# Mutating a nanobody against an Azospira nucleotidyltransferase family protein

The target was a nucleotidyltransferase family protein from Azospira, possibly a single domain of it. Its site was a largely helical surface that mixed hydrophobic and charged side chains.

Target sequence: MTSPAPLIQEALPGGDFGPGDKRQQYRNRLCRERSAAAANRAVALLAEMGIKSRIFGPLTRNREDFSPGSGIDLCVFDENPLNGPEGPRYRDIMLAVSTAGEGLLIQVHFLSQLSPPLARTVQSTGLPRIN

Starting binder, a 117-residue nanobody: QVQLQESGGGLVQPGGSLRLSCAASGFTFSNYLMRWYRQAPGEEREFVAFISFLGSFTNYADSVKGRFTISRDNGKNTLYLQMNSLKPEDTAVYFCVALDSSGRRSWGQGTQVTVSS

In silico complex, binder last:
Amino acid sequence: MTSPAPLIQEALPGGDFGPGDKRQQYRNRLCRERSAAAANRAVALLAEMGIKSRIFGPLTRNREDFSPGSGIDLCVFDENPLNGPEGPRYRDIMLAVSTAGEGLLIQVHFLSQLSPPLARTVQSTGLPRIN
Amino acid sequence: QVQLQESGGGLVQPGGSLRLSCAASGFTFSNYLMRWYRQAPGEEREFVAFISFLGSFTNYADSVKGRFTISRDNGKNTLYLQMNSLKPEDTAVYFCVALDSSGRRSWGQGTQVTVSS
């Protein structure tokens, strides 16, 4: 069983990728597992810094719909405004998320900068951990 | 891999000051959250202080707030604890702790601080 990179194997029925392809299903599950682990590390690491965050988007939806292009969305609950994107607190937060990602990109969103409908959605349905 | 070496402990009178250092090697120091813990004889380890990667976030146990200051110098791979207004109840072995991205803790060997008249 190979871990991180998708592989294309010769002679697959129905082409390179599809919902019924056992190798593609396996790659999607591995991708989701790595993405969930990265998101969980980010939430835990931010919590060590006293910063609340929640996972939303594709990781919180149907497992079978997750694929390498789905991505990782994390909302940081910045109850007080940061001092711009180059402020020292912002940089410390982004370093935490980058370190937790271990090569996977985590899209960071700040609660104070989300539209009110999306902010409400994240507050009601965002998760502190993906199982 | 992770190597942490504390220094700067010793015997000091109540009201005195000490500065503890923790030299780090074998890893990228700036990618680790850092903490100080202490353990007095017959007691469990107690959280003392926390500092984030770049030092923007710090936290302290209530018992040391206002007296102790945690800091780090990422250029020198060194964590510090400045301890002022020391009290007999601060007597303990002090440990430097590094947290990786998975929350795993690596501990130093500890340095003894004794506050006694």

Residues were numbered sequentially along each chain rather than by an antibody scheme. No binding was measured; all structures and outcomes were computed predictions.

In the starting model, the binder's CDR2 loop lay across target M49 and the stretch from P88 to A96, while CDR1 and CDR3 approached target E48. Each step mutated the running best, initially the starting binder, and was compared with it.

## Step 1: S52R/S56G

S52R/S56G was a probable large impairment to binding, and was dropped. Binder S52 and S56, in CDR2, had each hydrogen-bonded to target D92, with S52 also resting against target M49. The variant could not be placed reliably on the target. Arginine can pair with aspartate but may have been too long for a serine's space, while glycine may have loosened the loop.

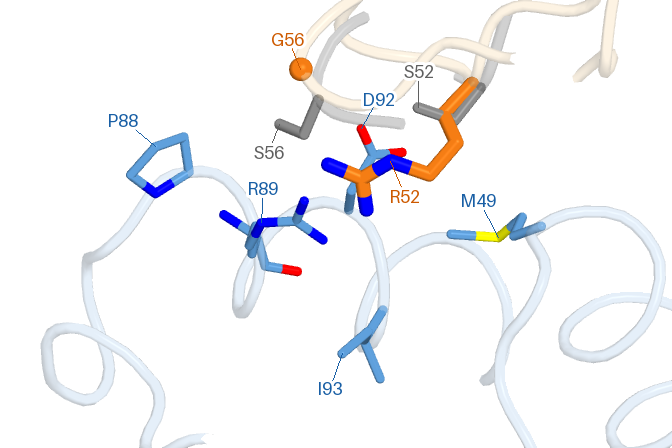
S52R/S56G overlaid on the earlier pose near target M49, P88, R89 and D92, with old side chains gray, new ones orange and target residues blue. Dashes in these pictures mark polar contacts in a single prediction; the text follows the consensus of the predictions, so the two can differ.

## Step 2: L33A/L54I/S56A

L33A/L54I/S56A probably left the binder holding the target about as tightly, and the running best was unchanged. In CDR1, alanine gave up the contacts of binder L33 with target L45, E48 and M49. Binder I54 preserved leucine's packing against target R91, D92 and L95. Binder A56 lost the serine's side-chain hydrogen bonds to target P88 and D92 but kept its backbone bond to D92. Neighboring contacts shifted a little. Neither the leucine at 33 nor the hydroxyl at 56 appeared essential.

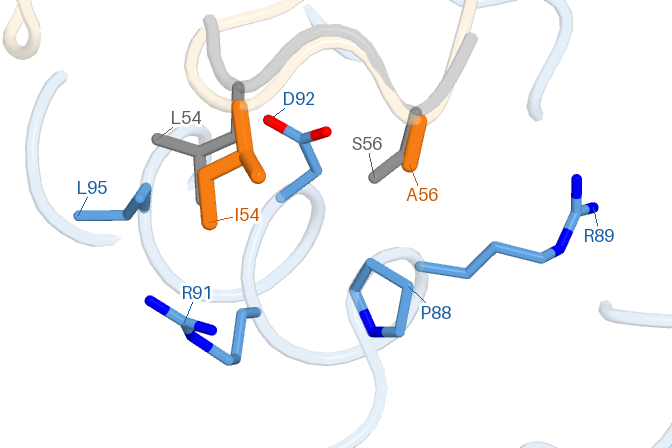
S56A and L54I with target P88, R89, R91, D92 and L95.

## Step 3: L33N/F53I/S101D

The L33N/F53I/S101D variant was likely far looser than the running best, and was discarded. Binder F53 had covered a hydrophobic patch of target L45, M49, L95 and A96, and S101 in CDR3 had hydrogen-bonded to target E102. No dependable complex emerged. Branched isoleucine may have fitted the patch poorly, or aspartate may have repelled E102; the polar substitution at 33 could not be judged separately.

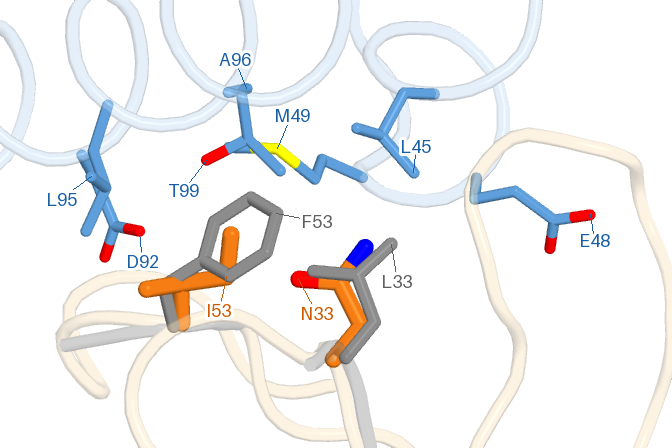
F53I and L33N overlaid on the earlier pose near target L45, E48, M49, L95 and A96.

## Step 4: F57S/S102A

The interface after F57S/S102A was plausibly much less stable, and the pair was not kept. The ring of binder F57 had lain against target M49, I51, R89, D92 and I93, whereas binder S102 only grazed target R41 and E102. The variant's position was uncertain. Losing the ring was the likelier cause, since serine offers little surface to hydrophobic neighbors.

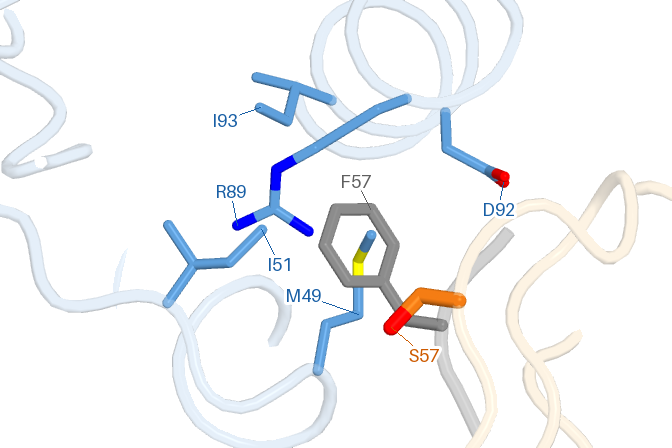
F57S with target M49, I51, R89, D92 and I93.

## Step 5: R35K/S52L/S56Q

R35K/S52L/S56Q would probably compromise binding severely, and was set aside. Binder R35 had formed a salt bridge with target E48, and lysine retained the charge with a shorter reach. Leucine and glutamine added bulk where the binder's serines had met target D92. Crowding there was a reasonable inference, although the model offered no trustworthy arrangement to confirm it.

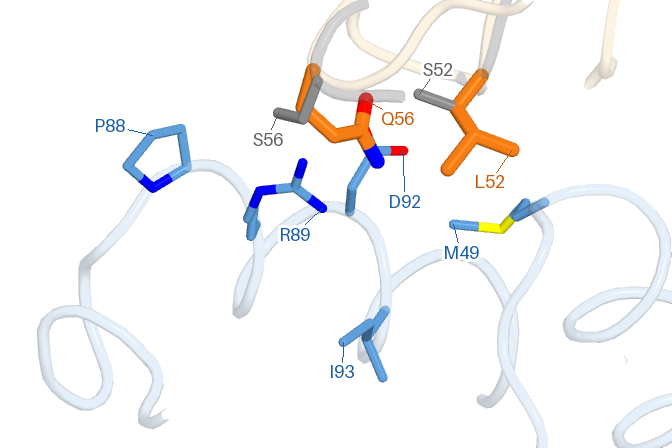
S56Q and S52L overlaid on the earlier pose near target M49, P88, R89 and D92.

## Step 6: F53K/L54Y

For F53K/L54Y, the prediction was a major impairment, and the running best stood. Binder F53 and L54 had both packed against target L95 while their backbones hydrogen-bonded to target D92. The variant found no convincing placement. Lysine would bring a charge onto the hydrophobic patch, and tyrosine a broader side chain into leucine's space; either may have been responsible.

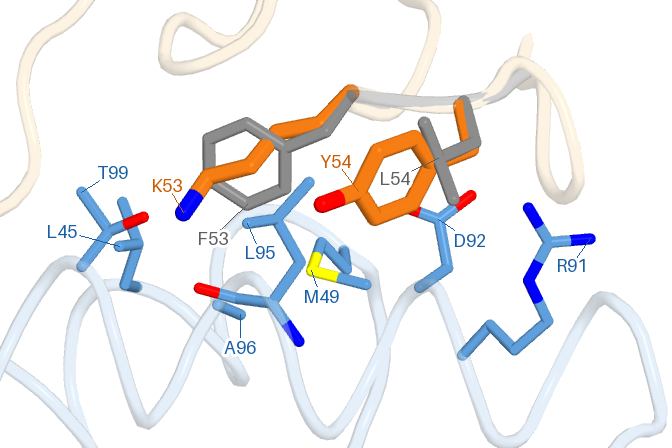
F53K/L54Y overlaid on the earlier pose near target L45, M49, R91, D92 and L95.

## Step 7: S30R/F53R/L54R

S30R/F53R/L54R probably left the binder much more weakly attached, and was rejected. Binder S30, in CDR1, had only brushed target L95, whereas F53 and L54 had covered it. The complex was left unresolved. The arginines replaced hydrophobic packing with charge, and binder R54 may also have been repelled by target R91.

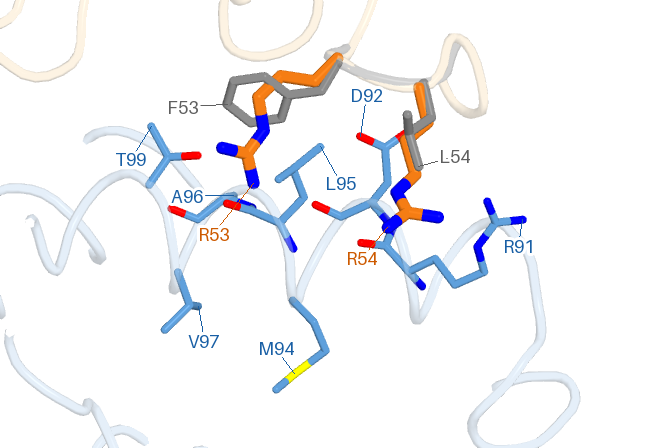
F53R and L54R overlaid on the earlier pose near target R91, D92, L95 and A96.

## Step 8: N31M/S52G/L99D

The N31M/S52G/L99D variant likely bound far more loosely than the running best, and was not retained. Binder N31 had been peripheral, near target L95 and T99, and binder L99 in CDR3 had rested on target E48. No reliable binding mode was predicted. Glycine removed the hydroxyl that had bonded to target D92, and aspartate would place a like charge beside E48. Either could have explained the result.

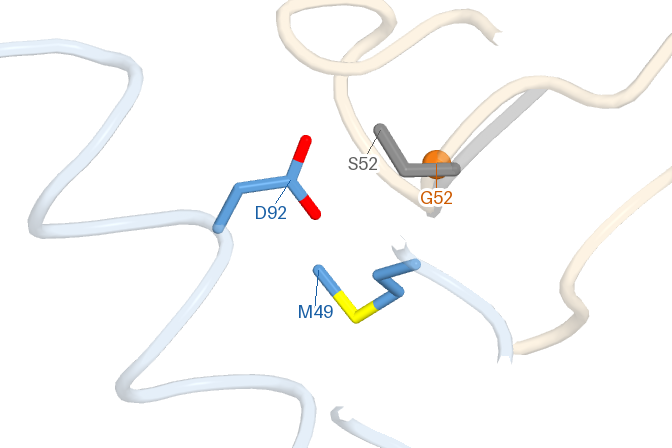
S52G with target M49 and D92.

## Step 9: F50I/S56A/S101A

With F50I/S56A/S101A, the interface was plausibly about as stable as before, so the running best remained. Binder I50, in CDR2, kept the phenylalanine's contact with target E48 but no longer reached M49. Binder A56 again held its backbone bond to target D92. Binder A101 still touched target T99 but lost the hydrogen bond to E102. The lost contacts seemed to contribute little.

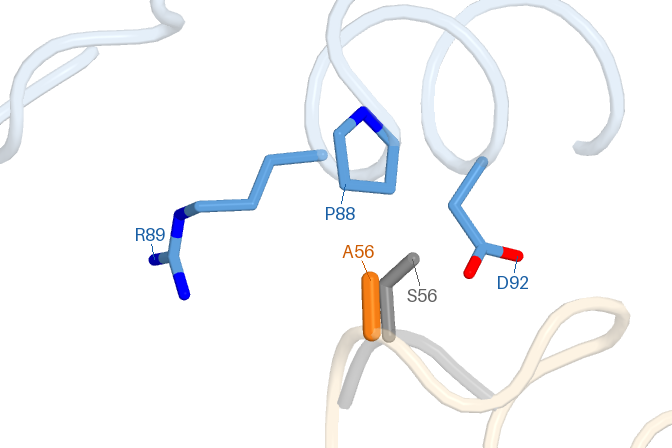
S56A with target P88, R89 and D92.

## Step 10: F53N/L54H/S102Y

F53N/L54H/S102Y would probably weaken binding greatly, and was dropped. Polar side chains replaced the binder residues that had packed around target L95, and tyrosine enlarged the marginal position 102. The model did not settle on a credible complex. As in steps 6 and 7, loss of hydrophobic cover at 53 and 54 was a plausible cause.

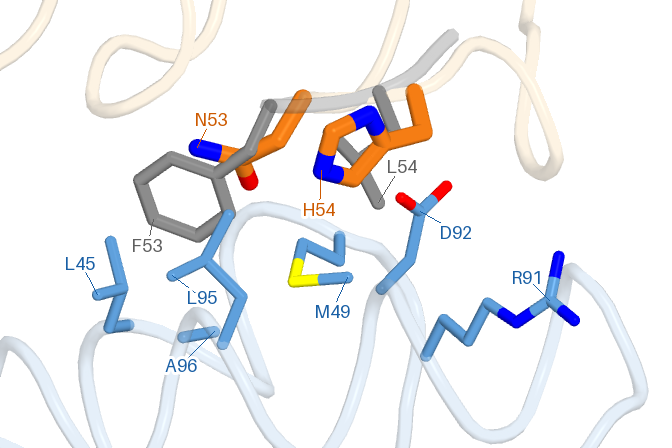
F53N and L54H with target L45, M49, R91, D92, L95 and A96.

## Step 11: F50R/S52N/L54H

F50R/S52N/L54H amounted to a probable large impairment, and was discarded. Binder F50 and S52 had both touched target M49, and L54 had lain against target L95. The variant's docking was uncertain. Arginine might have paired with target E48 but would suit M49 poorly, while asparagine may have been too large to reproduce the serine's bond to target D92.

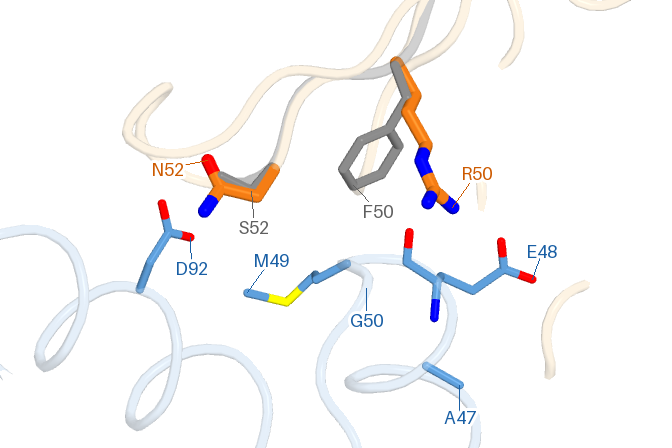
F50R and S52N overlaid on the earlier pose near target E48, M49 and D92.

## Step 12: G55Y/S56H/F57Y

G55Y/S56H/F57Y probably made binding far less tight, and was not carried forward. The backbones of binder G55 and S56 had hydrogen-bonded to target D92, and F57 had packed against target M49, I51 and I93. No well-defined complex resulted. Rings at 55 and 56 may have distorted the turn around D92, and the added hydroxyl at 57 may have lacked a partner.

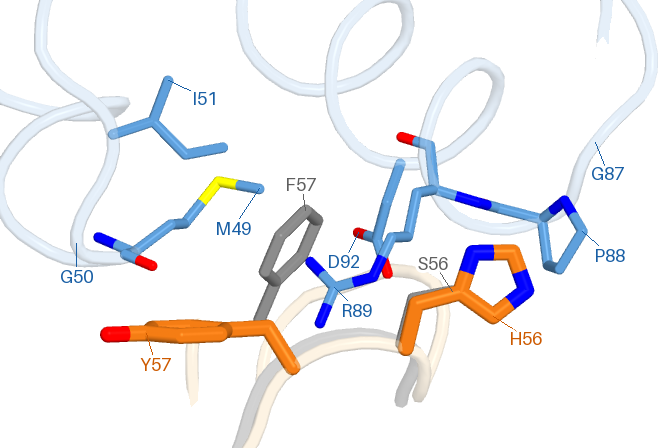
F57Y and S56H overlaid on the earlier pose near target M49, I51, P88, R89 and D92.

## Step 13: L33N/F53M

The L33N/F53M variant was likely tighter than the running best, and replaced it. Binder N33 exchanged leucine's packing for a hydrogen bond to target E48. Binder M53 kept the backbone bond to target D92 and the packing on L95 and A96, and shifted from target L45 and M49 toward T99. Methionine is hydrophobic but flexible, and may have followed the helix surface more closely. Neither mutation was tested alone, although the result suggested that F53I or S101D, rather than L33N, had caused the loss in step 3.

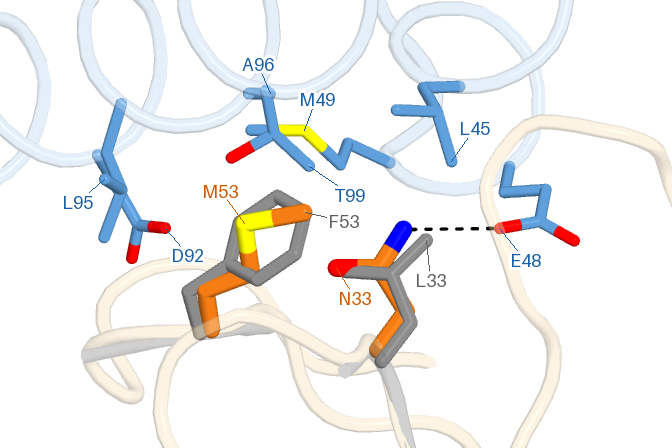
F53M and L33N with target L45, E48, M49, D92, L95, A96 and T99.

## Step 14: F50I/M53K/L54R

After F50I/M53K/L54R, the interface was plausibly far less stable, and the L33N/F53M design remained the running best. Binder M53 and L54 had shared target L95, and the variant could not be positioned with any certainty. Because F50I had been tolerated in step 9, the new charges on this hydrophobic surface, close to target R91, were the likelier cause.

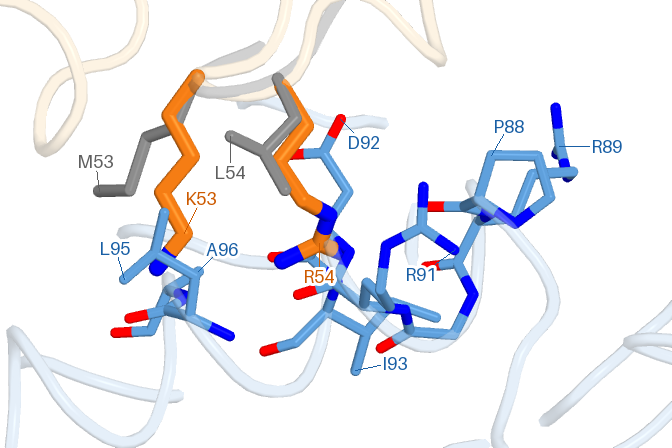
M53K and L54R overlaid on the earlier pose near target R91, D92, L95 and A96.

## Step 15: N31T/L99R/S101M

N31T/L99R/S101M would probably improve binding, and became the running best. Binder R99 formed a salt bridge with target E48, where leucine had only made contact, consistent with the suspected repulsion of aspartate in step 8. In the preceding design, binder S101 had touched target R41 and L45; methionine kept these contacts and extended to target T99 and A100. Binder T31 stayed peripheral, like the asparagine before it. The gain plausibly came from CDR3, but the mutations were not separated.

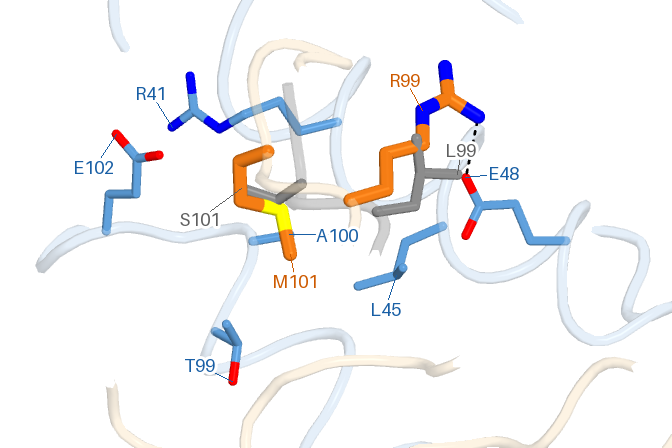
S101M and L99R with target R41, L45, E48, T99, A100 and E102.

## The resulting design

The best design overall carried N31T/L33N/F53M/L99R/S101M. It was predicted to bind far better than the starting binder, and its interface was modelled with confidence.

Final sequence: QVQLQESGGGLVQPGGSLRLSCAASGFTFSTYNMRWYRQAPGEEREFVAFISMLGSFTNYADSVKGRFTISRDNGKNTLYLQMNSLKPEDTAVYFCVARDMSGRRSWGQGTQVTVSS

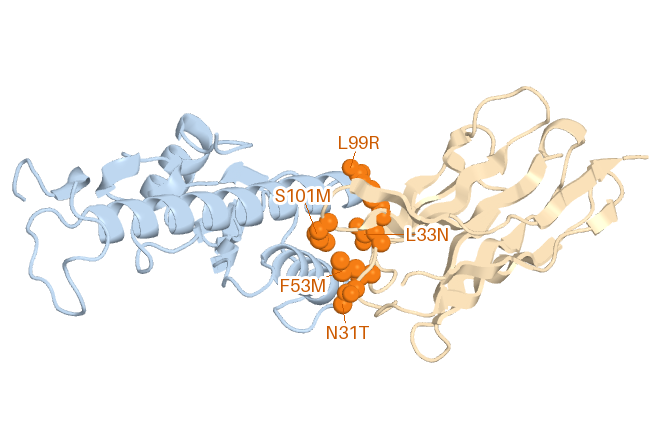
The whole final complex, with the target pale blue, the binder pale orange and side chains that differ from the start as orange spheres.

## What the target wants from a binder

The predictions favored a compact CDR2 turn around target D92, with backbone hydrogen bonds from binder positions 53 to 56. The favored residues were serine at 52, glycine at 55 and serine or alanine at 56.

They also favored hydrophobic side chains flanking that turn: methionine or phenylalanine at binder 53 over target L95 and A96, leucine or isoleucine at 54, and phenylalanine at 57 against target M49, I51 and I93. Methionine at binder 101 extended this cover toward target L45 and A100, while position 50 accepted phenylalanine or isoleucine. Around target E48, the preferred partners were hydrogen-bond donors and positive charges, namely binder N33, R35 and R99.

The predictions argued against charged or polar residues at binder 53 and 54, any tested replacement of S52 or F57, bulk at 55 and 56, and acidic residues at 99 and 101. Because every step combined mutations, these preferences remained inferences about individual positions.